Side-chain replacements in an antibody Fv modelled against an archaeal RNA polymerase

A tryptophan on a helix of the target lay at the centre of the binding site, approached by both antibody chains and flanked by charged and nonpolar side chains. The target was a DNA-directed RNA polymerase sequence from Thermoproteota, possibly a single domain. All structures and effects on binding described here were computed, and however reasonable they appear, none was measured.

Target sequence: MPNMKQYTERDYIDEKLLMAVDKAAEILAEHISEWSDTIDAYWLLRRHEDEVGIPVTYDIVEQAVEKVRKTLESTDHSVSQVKV

Starting Fv: VH: QVQLLESGGKLVKPGGSLRLSCAASGFTFSNYYMIWIRQAPGKGLEWISYISSNGRIIIYADSLMGRFTISRDNAKNSLYLQMNSLRTEDTAVYYCARADFEMNPNGFLYLYLEHWGQGTLVTVSS VL: DIVMTQSPLSLPVTPGEPASISCRSSQSYVGYEGYASAEWYLQKPGQSPQLLIYLTSNRASGVPDRFSGSGSGTDFTLKISRVEAEDAGVYYCMQDFKSTITFGGGTKVEIK

In silico complex, binder last:
């Protein structure tokens, strides 16, 4: 049965959060030589907050760092150039 | 005891250059972000720049228009401010400070400046 | 650009009386009230600034409990419940916004 689920305020917020984490991870990857820990990543992402699209919380930063770490892990782990 | 000691302030002519230093002791310098703040005579505090622990993230106040460069040497426990194209309005006491961070319950980080040097006076005058 | 506006500019106070200093920022994150915060500093004559309050309401180490901070959004307040002679100086609020730091213009507290 097709579901004509109404788009709720929570659904909109969840989509904005997922988009923010993805954009944050993209920014962190583009600047990978600049940051070495989550505090660095936080302040770097705060500088790019307009691109992230919502206020940067530490939780967004942690998720973005983990996403970058997983991407690096999916390549050959013998080539590690980022300490996260 | 955390100690910060600025040096290098002196009289310079407009258009000149000057490098300030801040010697740090009593803490692991390489673990901390560092900050420059200035105060013109009889005026308020003005943030200049901060630099990350490894020196690779640097933020400047917009008003400086690329005339100042912050740097650090972690092997020497030293923070630097290179000032070029100096103007009379750059006359101030220059402070270095150590940044500390705290996370609030809503997940935002805030910096605060618990440790300041005593300042060094830069005078820009013909 | 963020502007931090302090009032009053000058505050003469009789010892033992309360004092209140206001700081207002030109911007805040609407709907993220826990994001907005202010720090407070005291600069006594001839000295470097010293931290009084961080995260709007937390007293720094060694700061007496007669100092309290409050606020949210764009409006922040520092209160001194009973002013003492040693409290004389210039008080500054501070806020960060998008990784930039702004100080208020200062409030000079004078003991009458």
């Amino acid at each position: 049965m097709p579901n004509m689920k109404q788009y709720t305020e929570r659904d909109y917020i969840d989509e904005k959060l997922l988009m923010a984490v993805d954009k944050a991870a993209e920014i962190l990857a583009e600047h990978i030589s600049e940051w070495s820990d989550t505090i660095d990543a936080y302040w770097l992402l705060r500088r790019h907050e307009d691109e992230v699209g919502i206020p940067v919380t530490y939780d967004i930063v942690e998720q973005a760092v983990e996403k970058v770490r997983k991407t690096l892990e999916s390549t050959d782990h013998s080539v590690s150039q980022v300490k996260v | 005891q955390v100690q910060l000691l600025e040096s290098g302030g002196k009289l310079v002519k407009p258009g000149g250059s000057l490098r300030l230093s801040c010697a740090a002791s009593g803490f692991t310098f390489s673990n901390y972000y560092m900050i420059w703040i200035r105060q013109a005579p009889g005026k308020g505090l003005e943030w200049i720049s901060y630099i990350s622990s490894n020196g690779r993230i640097i933020i400047y106040a917009d008003s400086l228009m690329g005339r100042f460069t912050i740097s650090r040497d972690n092997a020497k426990n030293s923070l630097y401010l290179q000032m070029n194209s100096l103007r009379t309005e750059d006359t101030a006491v220059y402070y270095c400070a150590r940044a500390d961070f705290e996370m609030n319950p809503n997940g935002f980080l805030y910096l605060y400046l618990e440790h300041w040097g005593q300042g060094t006076l830069v005078t820009v005058s013909s | 650009d963020i502007v931090m506006t302090q009032s009053p500019l000058s505050l003469p106070v009789t010892p033992g009386e309360p004092a209140s200093i206001s700081c207002r920022s030109s911007q805040s994150y609407v709907g993220y009230e826990g994001y907005a915060s202010a720090e407070w500093y005291l600069q006594k004559p001839g000295q470097s600034p010293q931290l009084l309050i961080y995260l709007t309401s937390n007293r720094a180490s060694g700061v007496p409990d007669r100092f309290s901070g409050s606020g949210s959004g764009t409006d922040f307040t520092l209160k001194i419940s009973r002013v003492e002679a040693e409290d004389a100086g210039v008080y500054y609020c501070m806020q960060d916004f998008k990784s930039t730091i702004t100080f208020g213009g200062g409030t000079k507290v004078e003991i009458k």

Numbering is sequential along each chain. Antibody residues carry the prefix VH or VL, and residues without a prefix belong to the target. In the starting model, VH covered the central W43 and its neighbours I39, D40 and Y42, and its CDR-H3 loop ran along P55 to Y58. VL faced the charged residues R46, R47, E49 and D50. Each mutant was built from, and compared with, the best design up to that point, called the template.

1. VH I58V shortened a CDR-H2 residue that only grazed R47. The change was predicted to be neutral for binding, and the template was kept. Valine grazed R47 in the same way, while VH I57 gained contact with W35 and VH R56 lost its hydrogen bond to the S33 backbone. The deleted methyl group probably contributed little.

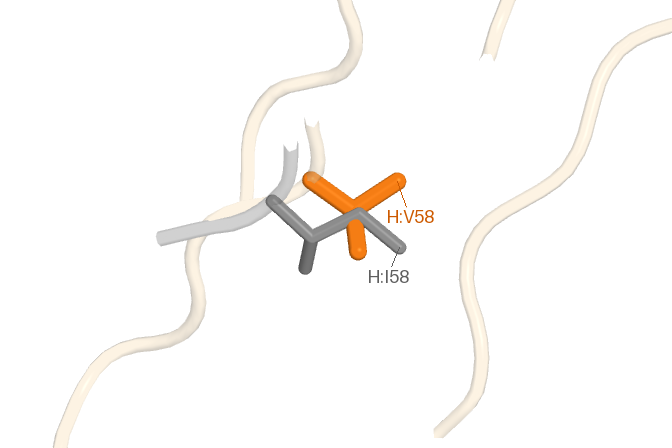
VH I58V, with no target residue near enough to draw; throughout the close-ups, old side chains are gray, new ones orange and target residues blue. In every panel, a dashed line is a polar contact in that particular model; the text goes by what most predictions agree on, which may be fewer bonds.

2. VH Y33H replaced a CDR-H1 tyrosine that lay against I39 and W43 and hydrogen-bonded to D40. Predicted binding fell sharply, and the mutant was discarded. Histidine retained only the I39 contact, and new W43 contacts from VH Y50 and VL S99 did not compensate. The smaller ring was probably unable to cover the tryptophan and reach the carboxylate as tyrosine had.

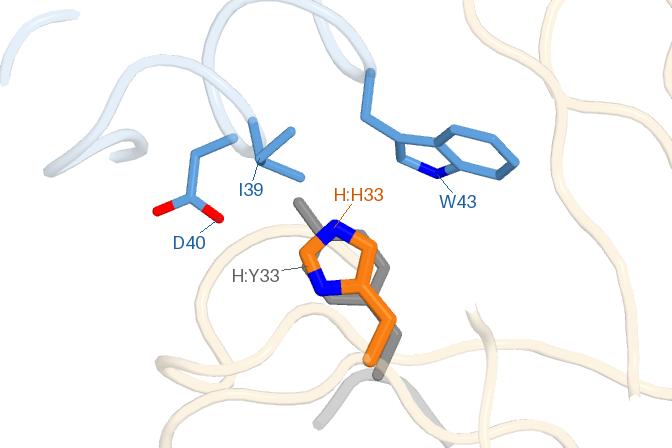
VH Y33H with I39, D40 and W43.

3. VH F101L replaced a CDR-H3 phenylalanine resting on I39 and W43. The modelled complex bound less tightly than that of the template, which was retained. Leucine touched the same residues, so the contacts alone did not explain the loss. Its shorter, branched side chain may have fitted this surface less closely.

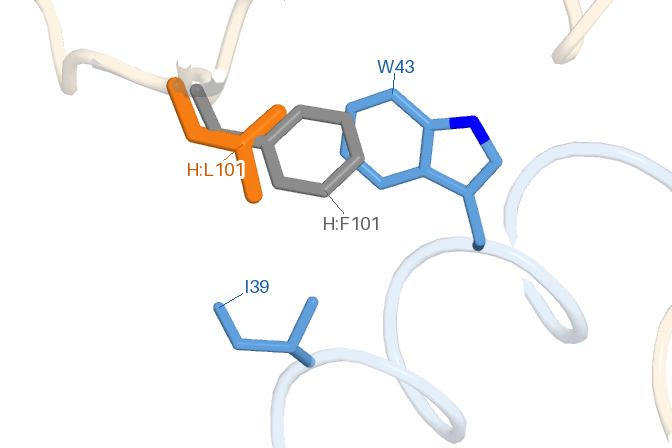
VH F101L with I39 and W43.

4. VH F101L was next combined with VL S99Q. The phenylalanine had touched I39 and W43, and the CDR-L3 serine had lain against R47 and hydrogen-bonded to the backbone of W43 and R47. Relative to the template, the pair made a poorer predicted binder and was dropped. Leucine again kept its contacts. Glutamine added packing against W43 but lost the R47 hydrogen bond, and VL D96 lost its W43 contact and its salt bridge to R46. VH F101L had been unfavorable alone, so the effect of the glutamine remained uncertain.

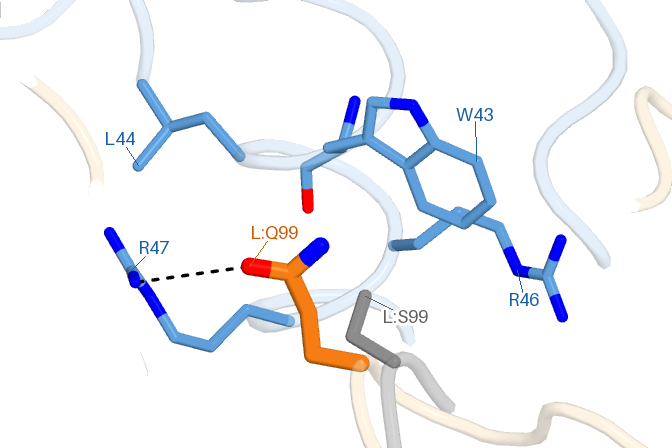
VL S99Q with W43, L44, R46 and R47.

5. VH N106Y enlarged a CDR-H3 residue in marginal contact with T57. The replacement was predicted to help binding, and this mutant became the template. Tyrosine was equally peripheral, but VH L109 gained contact with W43, while VL Y29 lost its hydrogen bond to E49. The benefit may have been indirect, arising from the way the loop settled on the target.

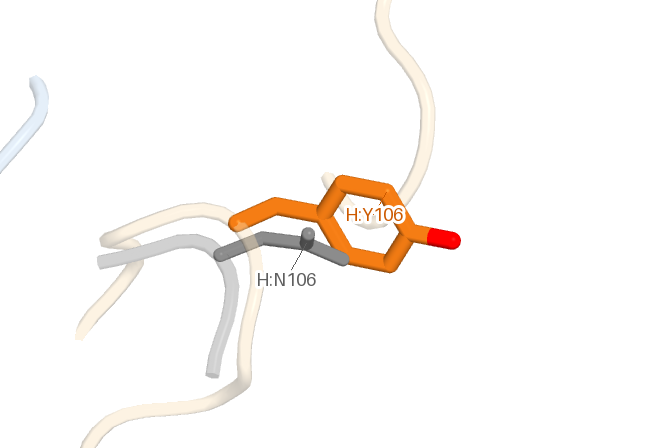
VH N106Y, with no target residue within drawing range.

6. VH Y33A and VH S52P were introduced together. The tyrosine had engaged I39, D40 and W43, whereas the CDR-H2 serine had only brushed D40. Computed binding was far down, and neither replacement was kept. Alanine made no lasting contact and proline remained marginal. VH N54 picked up a hydrogen bond to D40, but the VH L109 contact with W43 and the VL S99 bond to R47 disappeared. Loss of the tyrosine was the likely cause, given mutant 2, although a cost from proline could not be excluded.

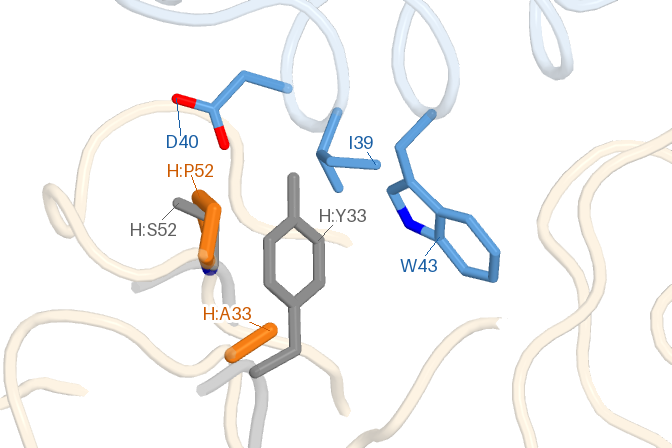
VH Y33A and VH S52P with I39, D40 and W43.

7. VL Y35L replaced a CDR-L1 tyrosine that, in the current template, touched R46, E49 and P55 and hydrogen-bonded to E49. The complex was predicted to bind less tightly, and the template stood. Leucine reached only P55, and VH L109 lost its W43 contact, although VL Y29 regained a bond to E49. This partly charged surface probably suited a ring with a hydroxyl better than a shorter, wholly nonpolar side chain.

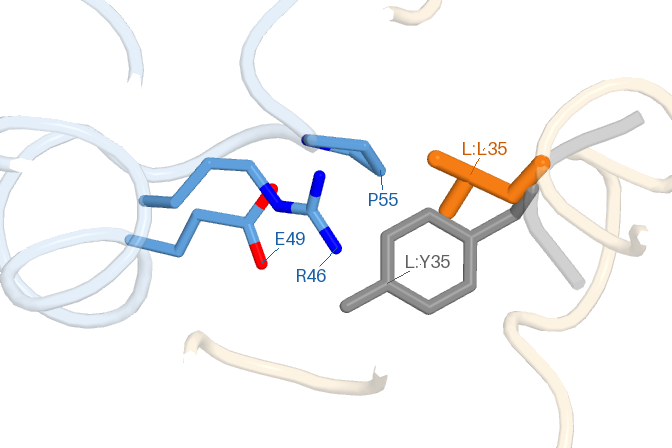
VL Y35L with R46, E49 and P55.

8. VL K98Q removed the charge from a CDR-L3 lysine that formed a salt bridge with D50. Relative to the template, the mutant was a better predicted binder, and it was carried forward. Glutamine lay against E49 and hydrogen-bonded to both E49 and D50. VL Y29 also gained a bond to D50, while the salt bridge from VL D96 to R46 was lost. A neutral amide may have served these acids well without placing positive charge near the target's arginines.

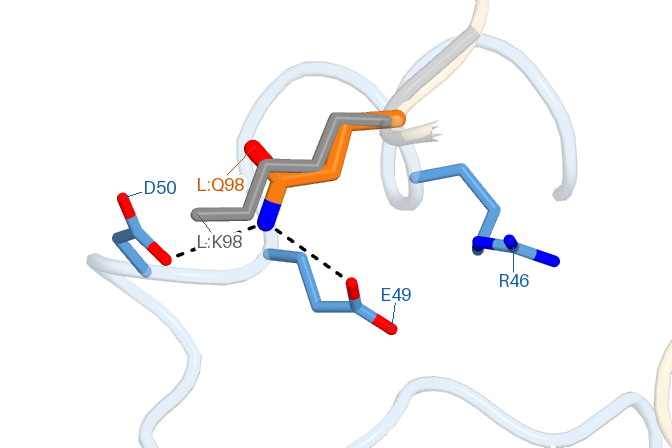
VL K98Q with R46, E49 and D50.

9. VH Y110F and VH L111N altered adjacent CDR-H3 residues. The tyrosine had made no persistent target contact, and the leucine had rested on W43. Together the changes were predicted to help binding, and both entered the template. Phenylalanine now brushed W43 and asparagine preserved the leucine's contact with it, while VL D96 lost its own. These small shifts did not account for the gain, which could not be assigned to either replacement.

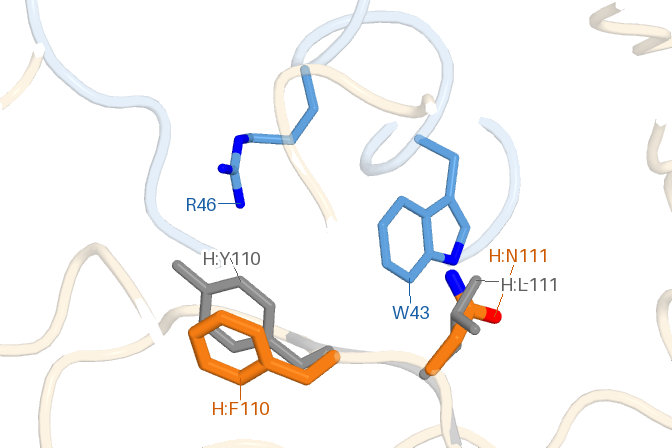
VH Y110F and VH L111N with W43 and R46.

10. VH Y106W placed a larger ring where tyrosine had only skimmed T57. Predicted binding was flat, so tyrosine was retained. Tryptophan also just skimmed T57, and its extra surface apparently found nothing more to cover.

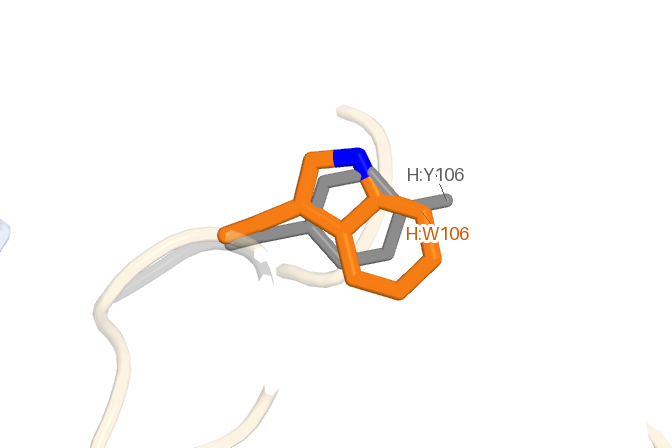
VH Y106W, with no target residue close enough to appear.

11. VH F101M was paired with VH L109W. The phenylalanine had covered I39 and W43, while the leucine had touched Y42, W43 and Y58 and hydrogen-bonded to Y42 through its backbone. The modelled complex bound about as tightly as that of the template, and the pair was not adopted. Methionine kept W43 but lost I39, and tryptophan reproduced the leucine's interactions. Either both replacements were tolerated or their effects offset each other.

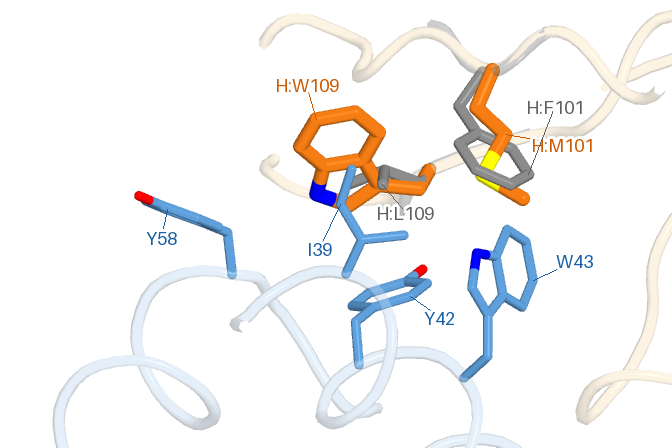
VH F101M and VH L109W with I39, Y42, W43 and Y58.

12. VH S52M lengthened the CDR-H2 serine at the fringe of D40. The mutant was an equivalent predicted binder and was set aside. Methionine made contact with D40 and W43, and VH Y33 gained a bond to the D40 backbone. However, VH Y33 lost I39 and VH I57 lost D40, suggesting that the longer side chain redistributed packing without adding to it.

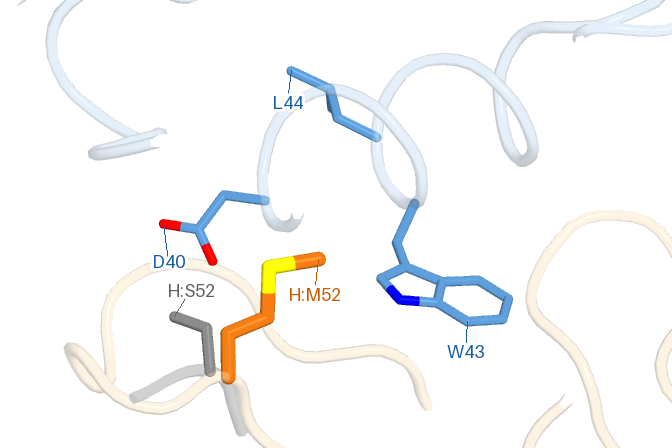
VH S52M with D40, W43 and L44.

13. VH F101Y and VH L109F changed the phenylalanine over I39 and W43 and the leucine against Y42, W43 and Y58. The combination was predicted to be neutral for binding, leaving the template unchanged. Both new residues preserved the earlier interactions, and VH F109 also reached I39. VH Y33 lost I39, however, and VH N54 lost a hydrogen bond to S36. The new ring may simply have taken over surface that was already covered.

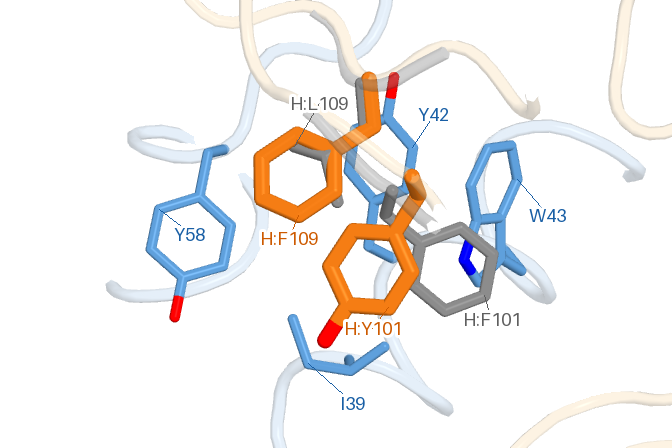
VH F101Y and VH L109F with I39, Y42, W43 and Y58.

14. VH I57L moved the branch point of a CDR-H2 side chain touching E34, W35 and D40. Computed binding was essentially level, and isoleucine was kept. Leucine exchanged W35 for W43 and L44 and formed a main-chain hydrogen bond with E34, while VH Y33 gained a bond to the D40 backbone. The two isomers seemed to offer comparable ways of filling this space.

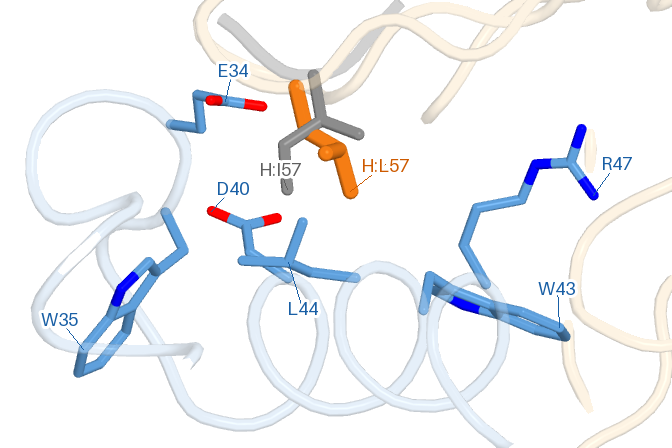
VH I57L with E34, W35, D40, W43, L44 and R47.

15. VH Y50I and VH R56N were made together in CDR-H2. The tyrosine had lightly touched W43, and the arginine had lain along E34 and hydrogen-bonded to the S33 backbone. The complex was predicted to bind about as tightly as before, and the template was retained. Isoleucine had no stable target contact, and asparagine kept E34 but lost the S33 bond. That bond was probably dispensable, as mutant 1 had also suggested.

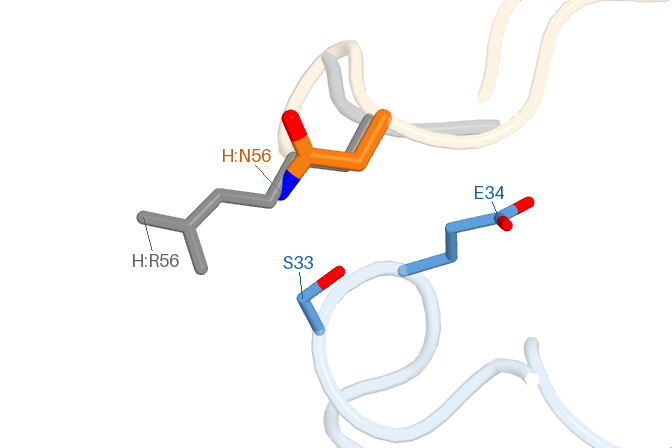
VH R56N with S33 and E34.

16. VH G107D was combined with VH L109Y. The glycine had formed a main-chain hydrogen bond with Y58, and the leucine had touched Y42, W43 and Y58, with a backbone bond to Y42. Relative to the template, this made an equivalent predicted binder, which was not taken forward. Both bonds survived. Aspartate added contact with T57 and Y58 and a bond to the D59 backbone, and tyrosine extended to I39. The added contacts brought no net gain, perhaps because partly burying a carboxylate carried a cost.

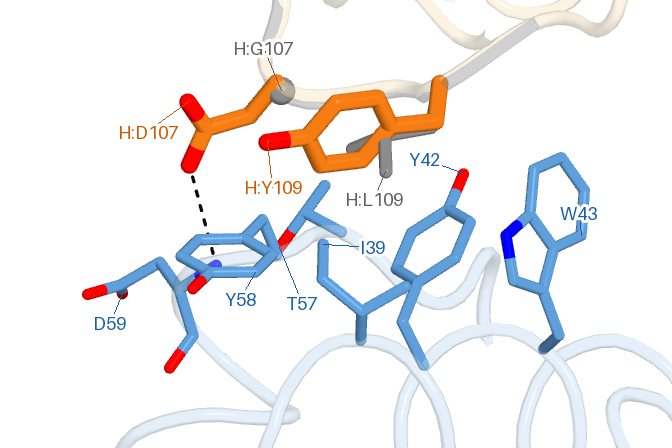
VH G107D and VH L109Y with I39, Y42, W43, T57, Y58 and D59.

The best design overall was mutant 9, which carried VH N106Y, VH Y110F, VH L111N and VL K98Q. It was predicted to bind far better than the starting Fv, and its interface was modelled with confidence.

Final Fv: VH: QVQLLESGGKLVKPGGSLRLSCAASGFTFSNYYMIWIRQAPGKGLEWISYISSNGRIIIYADSLMGRFTISRDNAKNSLYLQMNSLRTEDTAVYYCARADFEMNPYGFLFNYLEHWGQGTLVTVSS VL: DIVMTQSPLSLPVTPGEPASISCRSSQSYVGYEGYASAEWYLQKPGQSPQLLIYLTSNRASGVPDRFSGSGSGTDFTLKISRVEAEDAGVYYCMQDFQSTITFGGGTKVEIK

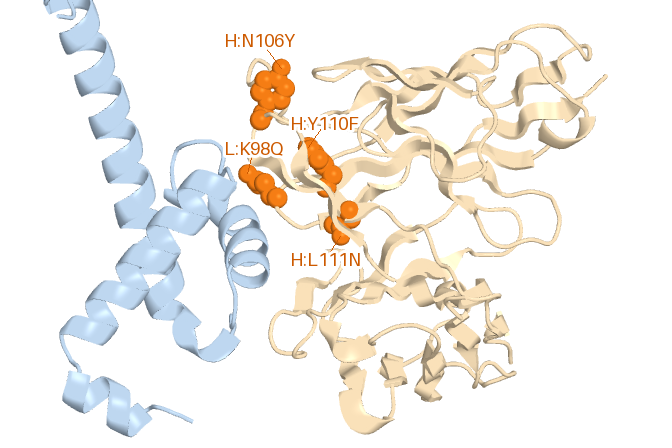
The final complex, with the target in pale blue, the Fv in pale orange and the side chains that differ from the start as orange spheres.

For this target, the predictions favored covering I39 and W43 while supplying a hydrogen bond to D40. Tyrosine at VH 33 did both, and the largest losses came in the mutants that replaced it. Phenylalanine suited VH 101, where leucine was unfavorable and methionine and tyrosine appeared acceptable in paired replacements. CDR-H3 held Y42 and Y58 through the backbone of VH 109 and VH 107, with VH F108 against P55 to T57. Leucine sufficed at VH 109, since no mutant with an aromatic residue there did better. Tyrosine or tryptophan was preferred to asparagine at VH 106, and VH F110 with VH N111 was favored as a pair.

At the charged edge, the predictions favored neutral hydrogen-bonding side chains facing E49 and D50, namely tyrosine over leucine at VL 35 and glutamine over lysine at VL 98. They argued against shrinking the aromatic residues at VH 33, VH 101 and VL 35. They also gave no reason to add bulk in CDR-H2 or to preserve the starting salt bridges for their own sake.